Side-chain changes in a minibinder against ribosomal protein uL22c

The target was large ribosomal subunit protein uL22c from flowering plants (Mesangiospermae), or possibly one domain of it: MKKNENSDREAKVLAQHICMSVFKTRRVLDQIRGRSYDETLMILELMPYWTSYPILRLVYSAAANASHNMGLNKADLVISKAEVNRGAIVKKLRPRARGRGYLIKKTTCHISIFLKEESKS

The starting design was a 75-residue minibinder: DEDNPADDGQYPPQGRRLIRRIRRALRRAKRTLSRRDLGAAHRALIRAYQSGFVSYQELRRLFRRFRRIRRRINQ

The two are predicted to dock like this:
């Protein structure tokens, strides 16, 4: 039996060029993937890691998009996908006082969070 | 110090103390509706989560009460 899910009913949010470790970010996303919005908020708000705050804000944004733009009920939302991908390494030249071009490497990642409604009517 | 995780208790003595602190903080926050007391309840929940001595289901119940109080304060 094939699933005829309406993918237009997914709320998504992307965060690009986030200076966070892919490894640490993936560990947080693994804790929330497949969970309800209510449980996700609990997990992220009780986590003691700085990396949870950007993810919490993304979840809030995705839920707001679902509610405002698509008319979905936040109480019925689940995290359907939560992905992190390695971003480019940004090399920044330290200017001014040194002249020799001291490079700073910044690791980035891209985070995608998808919410969908688990409705049954 | 956890010799025998009892199923009926589900909460060793450390877990029971943490739950009691959360309940006390939630009652105070509900009565005062202050952000200060809400913050104290939040920190108590964080401690219980980090400890591993409080079950996921009990944390969910307590966090639900926390959110309800926060909602009143934000209205």
């Amino acid at each position: 039996m094939k699933k005829n899910e309406n993918s237009d009913r997914e709320a998504k949010v992307l965060a690009q060029h986030i200076c966070m470790s892919v490894f640490k970010t993936r560990r947080v996303l693994d804790q929330i993937r497949g969970r309800s919005y209510d449980e996700t908020l609990m997990i992220l708000e009780l986590m003691p890691y700085w990396t949870s705050y950007p993810i919490l804000r993304l979840v809030y944004s995705a839920a707001a998009n679902a509610s405002h733009n698509m008319g979905l009920n936040k109480a019925d939302l689940v995290i359907s996908k939560a992905e992190v991908n390695r971003g480019a390494i940004v090399k920044k030249l330290r200017p001014r006082a040194r002249g020799r071009g001291y490079l700073i490497k910044k690791t980035t990642c891209h985070i995608s969070i998808f919410l969908k409604e688990e409705s049954k009517s | 110090d956890e010799d025998n995780p009892a199923d009926d208790g589900q909460y060793p003595p450390q877990g029971r103390r943490l739950i009691r602190r959360i309940r006390r903080a939630l009652r105070r926050a509900k009565r005062t509706l202050s952000r200060r007391d809400l913050g104290a309840a939040h920190r108590a929940l964080i401690r219980a989560y980090q400890s591993g001595f409080v079950s996921y289901q009990e944390l969910r119940r307590l966090f639900r009460r926390f959110r309800r109080i926060r909602r009143r304060i934000n209205q």

The site on the target was mostly helical. It offered the hydrophobic side chains of Leu41, Met42, Ile43 and Leu46 alongside acidic Asp38, Glu39 and Glu45, with Arg35, Met47 and Pro48 in the adjoining loops. Every verdict on binding here came from a prediction, with structures and outcomes both computed rather than measured. Each trial changed the running best, which at first was the starting design, a binder the model could not place on the target with confidence.

1. Y56L, in the binder's fourth helix, was predicted to improve binding. With tyrosine there had been no reliable pose, while Leu56 grazed the target's Arg35, Glu39 and Met42. The smaller, nonpolar side chain may have been easier to seat there, though such light contacts explained little. The change was carried forward.

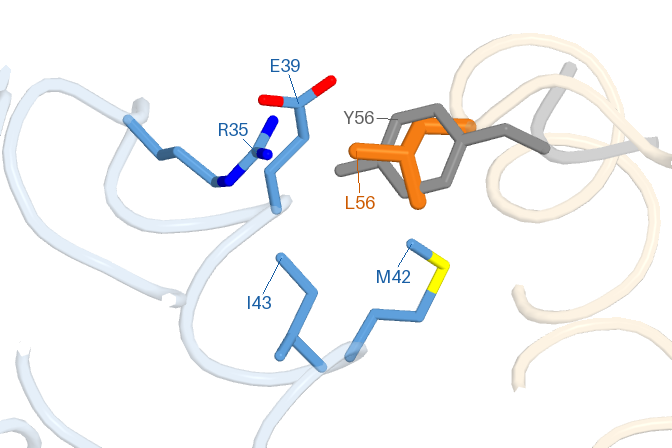
Y56L beside target Arg35, Glu39, Met42 and Ile43, with the old side chain in gray, the new one in orange and target residues in blue. The close-ups each come from a single predicted structure, whose polar contacts are dashed; the discussion ignores those that don't recur across predictions.

2. L59V, one turn along the same helix, ranked lower than the running best. The binder's Leu59 had rested against target Met42, and with valine the model no longer settled on a pose. Valine is one carbon smaller and less suited to helices, and either could have mattered. Leu59 stayed.

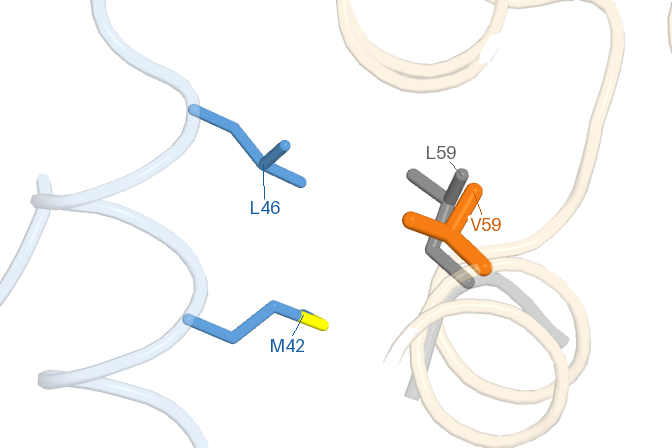
L59V with target Met42 and Leu46.

3. With R60L, also in the fourth helix, the design was far more likely to bind, by the model. Arg60 had leaned on target Met42, whereas Leu60 lay against both Met42 and Glu39. Elsewhere, binder Leu56 met target Ile43, binder Arg64 reached Met42, and binder Tyr49 traded target Ile43 for Met47. Despite the acids nearby, this spot seemed to favor a compact hydrophobic side chain over a positive charge. Leu60 joined the running best.

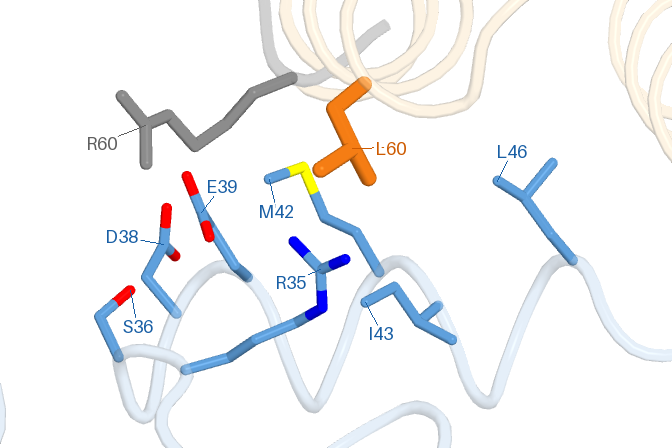
R60L among target residues including Asp38, Glu39, Met42 and Ile43.

4. L45T and I46D, made together in the third helix, had a strongly negative predicted effect. The binder's Ile46 had packed against target Leu46, which its Leu45 only brushed, and the variant could not be placed reliably. A charged aspartate facing leucine was a plausible cause, but threonine might also have unsettled the helix. Neither change was kept.

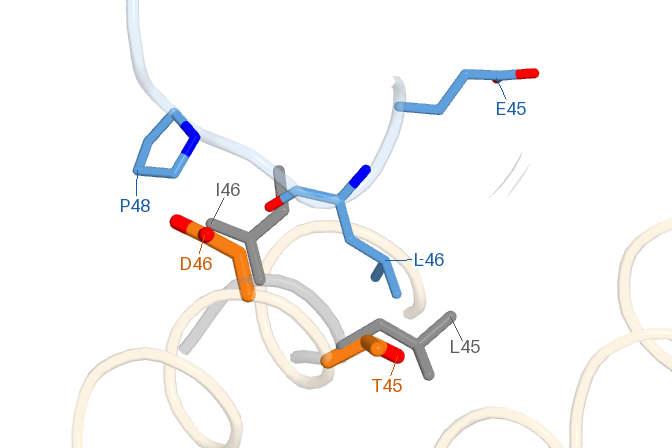
I46D and L45T laid onto the earlier design's pose, near target Glu45, Leu46 and Pro48.

5. I46A left predicted binding about the same. Alanine only skimmed target Leu46, where isoleucine had made fuller contact, but binder Leu45 now pressed against that residue and may have compensated. A large side chain at binder position 46 thus appeared dispensable. The running best retained isoleucine.

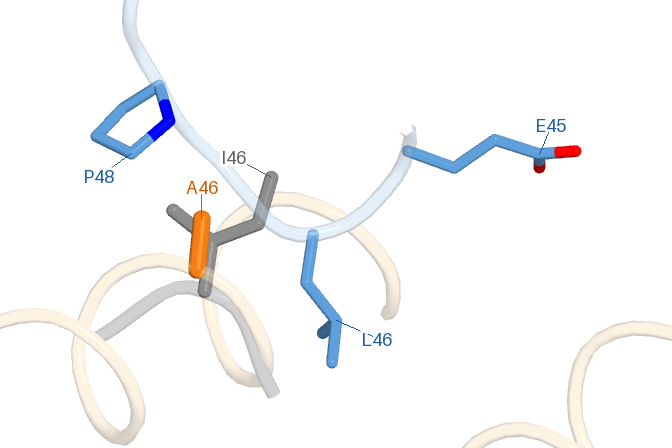
I46A with target Glu45, Leu46 and Pro48.

6. L60I was predicted to impair binding. Ile60 kept leucine's contacts with target Glu39 and Met42 and added Ile43, while binder Ile46 lost its packing against target Leu46. Isoleucine branches closer to the backbone, which may have altered how the helices sat on the site. Leucine remained in place.

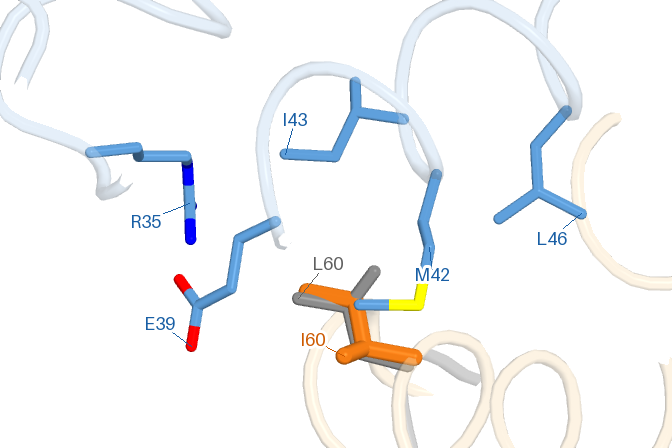
L60I near target Glu39, Met42, Ile43 and Leu46.

7. The F63L variant, changed in the fourth helix, was predicted to bind more weakly. Phe63 had covered target Met42, Glu45 and Leu46, but leucine reached only Met42 and Leu46. Binder Gln50 also left target Pro48. A new salt bridge from binder Arg67 to target Glu45 apparently did not make up for the broad ring, and Phe63 was retained.

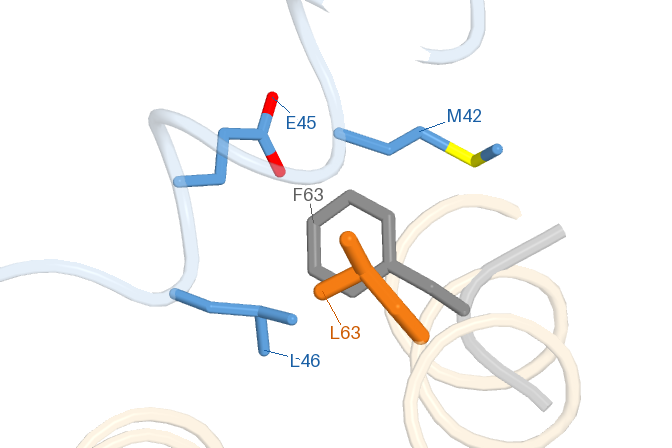
F63L facing target Met42, Glu45 and Leu46.

8. Y49V and F63Y together ranked far lower. In the binder's third helix, Tyr49 had spanned target Leu46, Met47 and Pro48, and valine held only Leu46. Tyr63 kept the phenylalanine's contacts, adding target Leu41 and a hydrogen bond to Glu45. The pose shifted and other contacts were rearranged, with binder Gln50 leaving target Pro48 and binder Leu56 leaving Ile43. Lost coverage of the loop or the cost of fitting a new hydroxyl could have been responsible, and the trial did not separate them. Both changes were dropped.

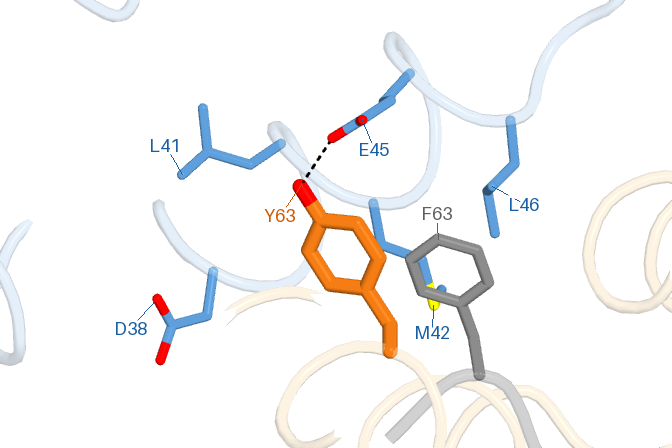
F63Y with target Asp38, Leu41, Met42, Glu45 and Leu46.

9. Q50W, in the third helix, made the design far less likely to bind, by the model. Gln50 had sat against target Pro48, and tryptophan lay against Met47 instead. The bulky ring may have suited the loop poorly, although that swap hardly accounted for so large a drop. Gln50 stayed.

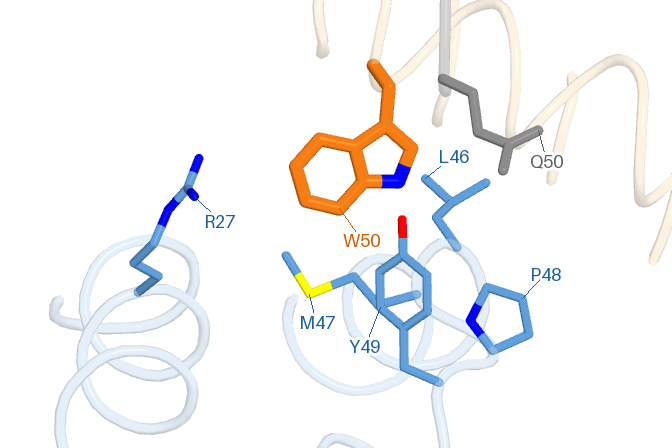
Q50W beside target residues including Leu46, Met47 and Pro48.

10. For E58K, in the fourth helix, the predicted effect was roughly neutral. Neither glutamate nor lysine made a lasting contact with the target, which probably explained why reversing the charge mattered so little. The running best was unchanged.

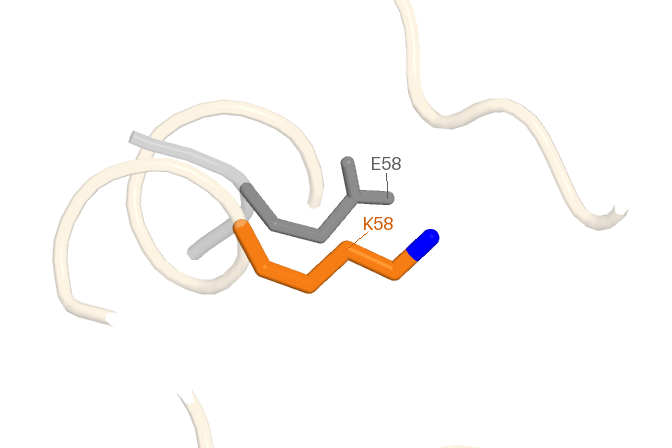
E58K, with no target residue near enough to be drawn.

11. L60P was predicted to impair binding severely. Leu60 had packed against target Glu39 and Met42, while the proline variant had no dependable pose. Proline lacks the backbone hydrogen that a helix uses for hydrogen bonding, so it likely distorted the fourth helix as well as removing the leucine. It was not carried forward.

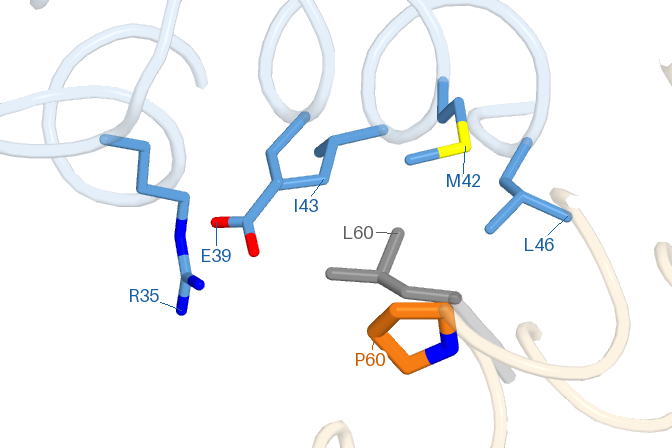
L60P laid onto the earlier design's pose, near target Glu39, Met42 and Ile43.

12. With I46A and L56F combined, the design was predicted to bind more tightly. Leu56 had packed only against target Ile43, whereas Phe56 spread across Arg35, Glu39, Met42 and Ile43. The pose shifted, and Ala46 kept contact with target Leu46, now joined by binder His42 and Leu45. Binder Gln50 formed a hydrogen bond to the backbone of that same leucine, while binder Arg64 and Arg67 left target Met42. Since I46A alone had been neutral, the ring was the likelier source of the gain, though the two changes may have cooperated. Both entered the running best.

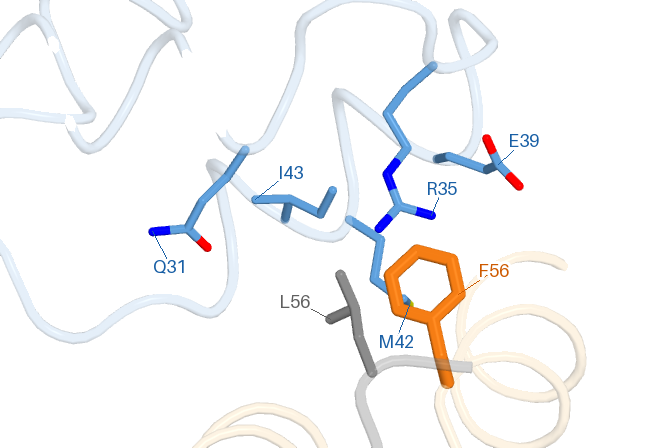
L56F with target Gln31, Arg35, Glu39, Met42 and Ile43.

13. L59V, tried again on this new background, ranked far lower. Leu59's packing against target Met42 gave way to a faint touch on Leu46. Binder His42, Leu45 and Gln50 lost their hold on target Leu46, and binder Arg64 and Arg67 returned to Met42. Together with trial 2, this suggested that leucine's reach helped to seat the binder, and Leu59 was kept.

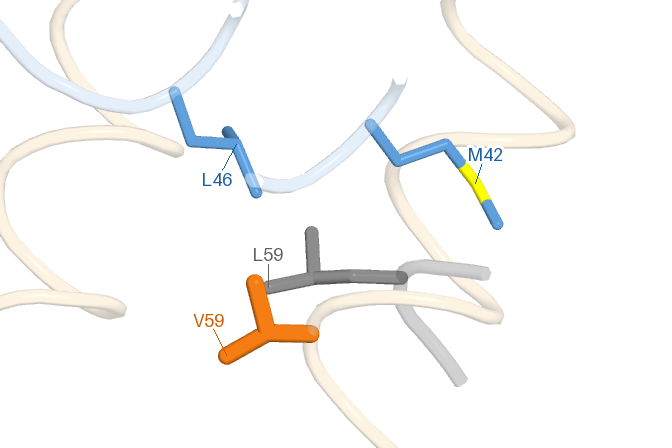
L59V in the Ala46 and Phe56 background, with target Met42 and Leu46.

14. The predicted effect of A46W with R64K was strongly negative. Where alanine had touched only target Leu46, tryptophan also reached the target's Met47, Pro48 and Tyr49. Arg64 had formed a salt bridge with target Asp38, but lysine found no steady partner. The pose moved, and despite some new contacts elsewhere, binder Tyr49 left target Leu46 and binder Gln50 lost both its hydrogen bond and its contact with Pro48. Crowding by tryptophan, the missing bridge or both may have been the cause. Neither change was retained.

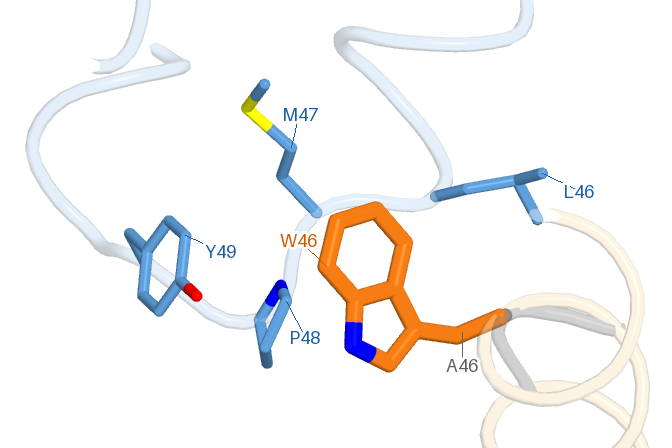
A46W with the old binder laid onto the new pose, beside target Leu46, Met47, Pro48 and Tyr49.

15. F56Y was predicted to weaken binding. Tyrosine still lay against target Arg35, Met42 and Ile43 but lost phenylalanine's contact with Glu39. Tyrosine had also ranked below leucine here in trial 1, so its polar hydroxyl seemed a more likely problem than ring size. Phe56 stayed.

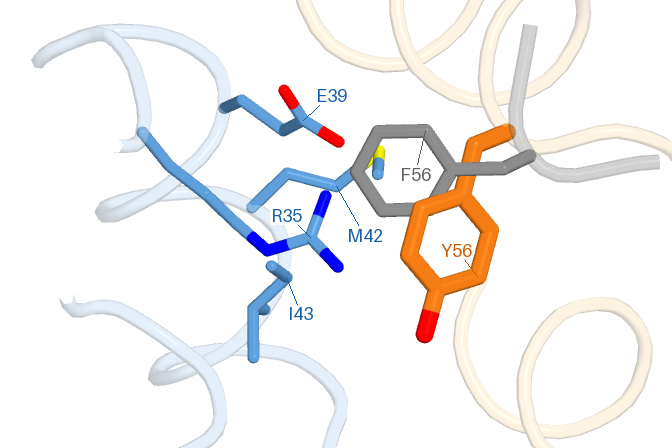
F56Y next to target Arg35, Glu39, Met42 and Ile43.

16. F63M left the design far less likely to bind, by the model. Methionine preserved contacts with target Met42, Glu45 and Leu46 but not Leu41. As the pose shifted, binder His42 and Gln50 let go of target Leu46, binder Phe56 lost Glu39, and binder Arg64 and Arg67 moved onto Met42. A flexible chain apparently could not brace the interface as the flat ring had, and the change was dropped.

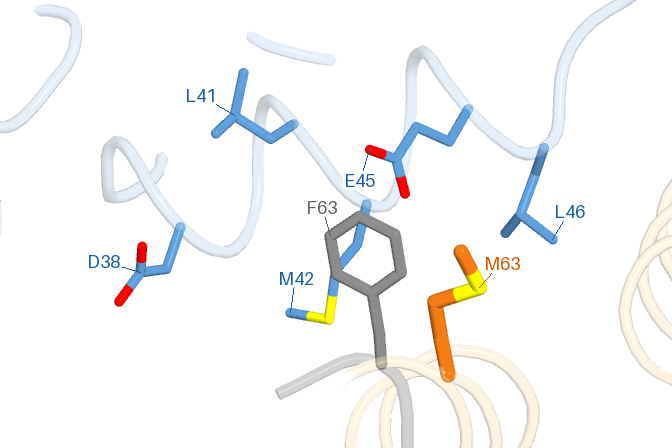
F63M among target Asp38, Leu41, Met42, Glu45 and Leu46.

The best design overall came from trial 12 and differed from the start by I46A, Y56F and R60L. It ranked far higher than the start and had a confidently predicted interface.

Its sequence was: DEDNPADDGQYPPQGRRLIRRIRRALRRAKRTLSRRDLGAAHRALARAYQSGFVSFQELLRLFRRFRRIRRRINQ

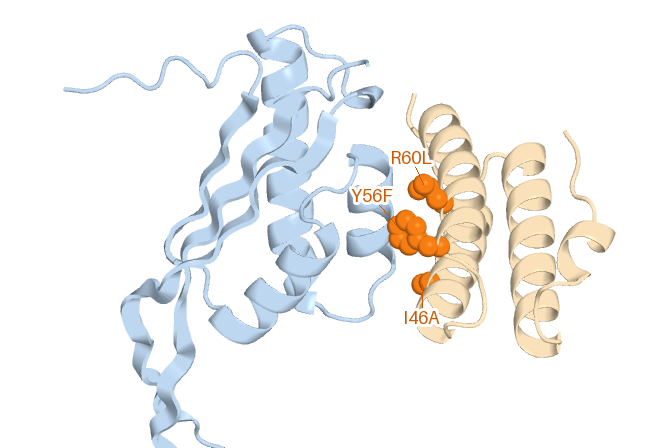
The whole final complex, with the target in pale blue, the binder in pale orange and the side chains that differ from the start as orange spheres.

The predictions favored a binder that covered target Met42 and Leu46 with closely fitted hydrophobic side chains from two helices. On the binder's fourth helix, that meant phenylalanine at 56 and 63 and leucine at 59 and 60, all touching Met42. On its third helix, His42, Leu45, Ala46 and Tyr49 gathered around target Leu46, while Gln50 bonded to that residue's backbone and rested on Pro48. Binder Arg64 and Arg67 paired with target Asp38, and binder Arg70 with Glu45, although no trial isolated the value of these salt bridges.

The predictions disfavored even close substitutes in the binder's main contact positions: tyrosine at 56, valine at 59, isoleucine at 60, and leucine or methionine at 63. They also argued against arginine or proline at 60 and tryptophan at 50. Polar replacements at 45 and 46, tryptophan at 46, valine at 49, tyrosine at 63 and lysine at 64 were suspect too, but were seen only in paired changes. Overall, the model preferred intact helices and side chains shaped to the hydrophobic patch, and extra bulk or extra contacts alone did not ensure a higher rank.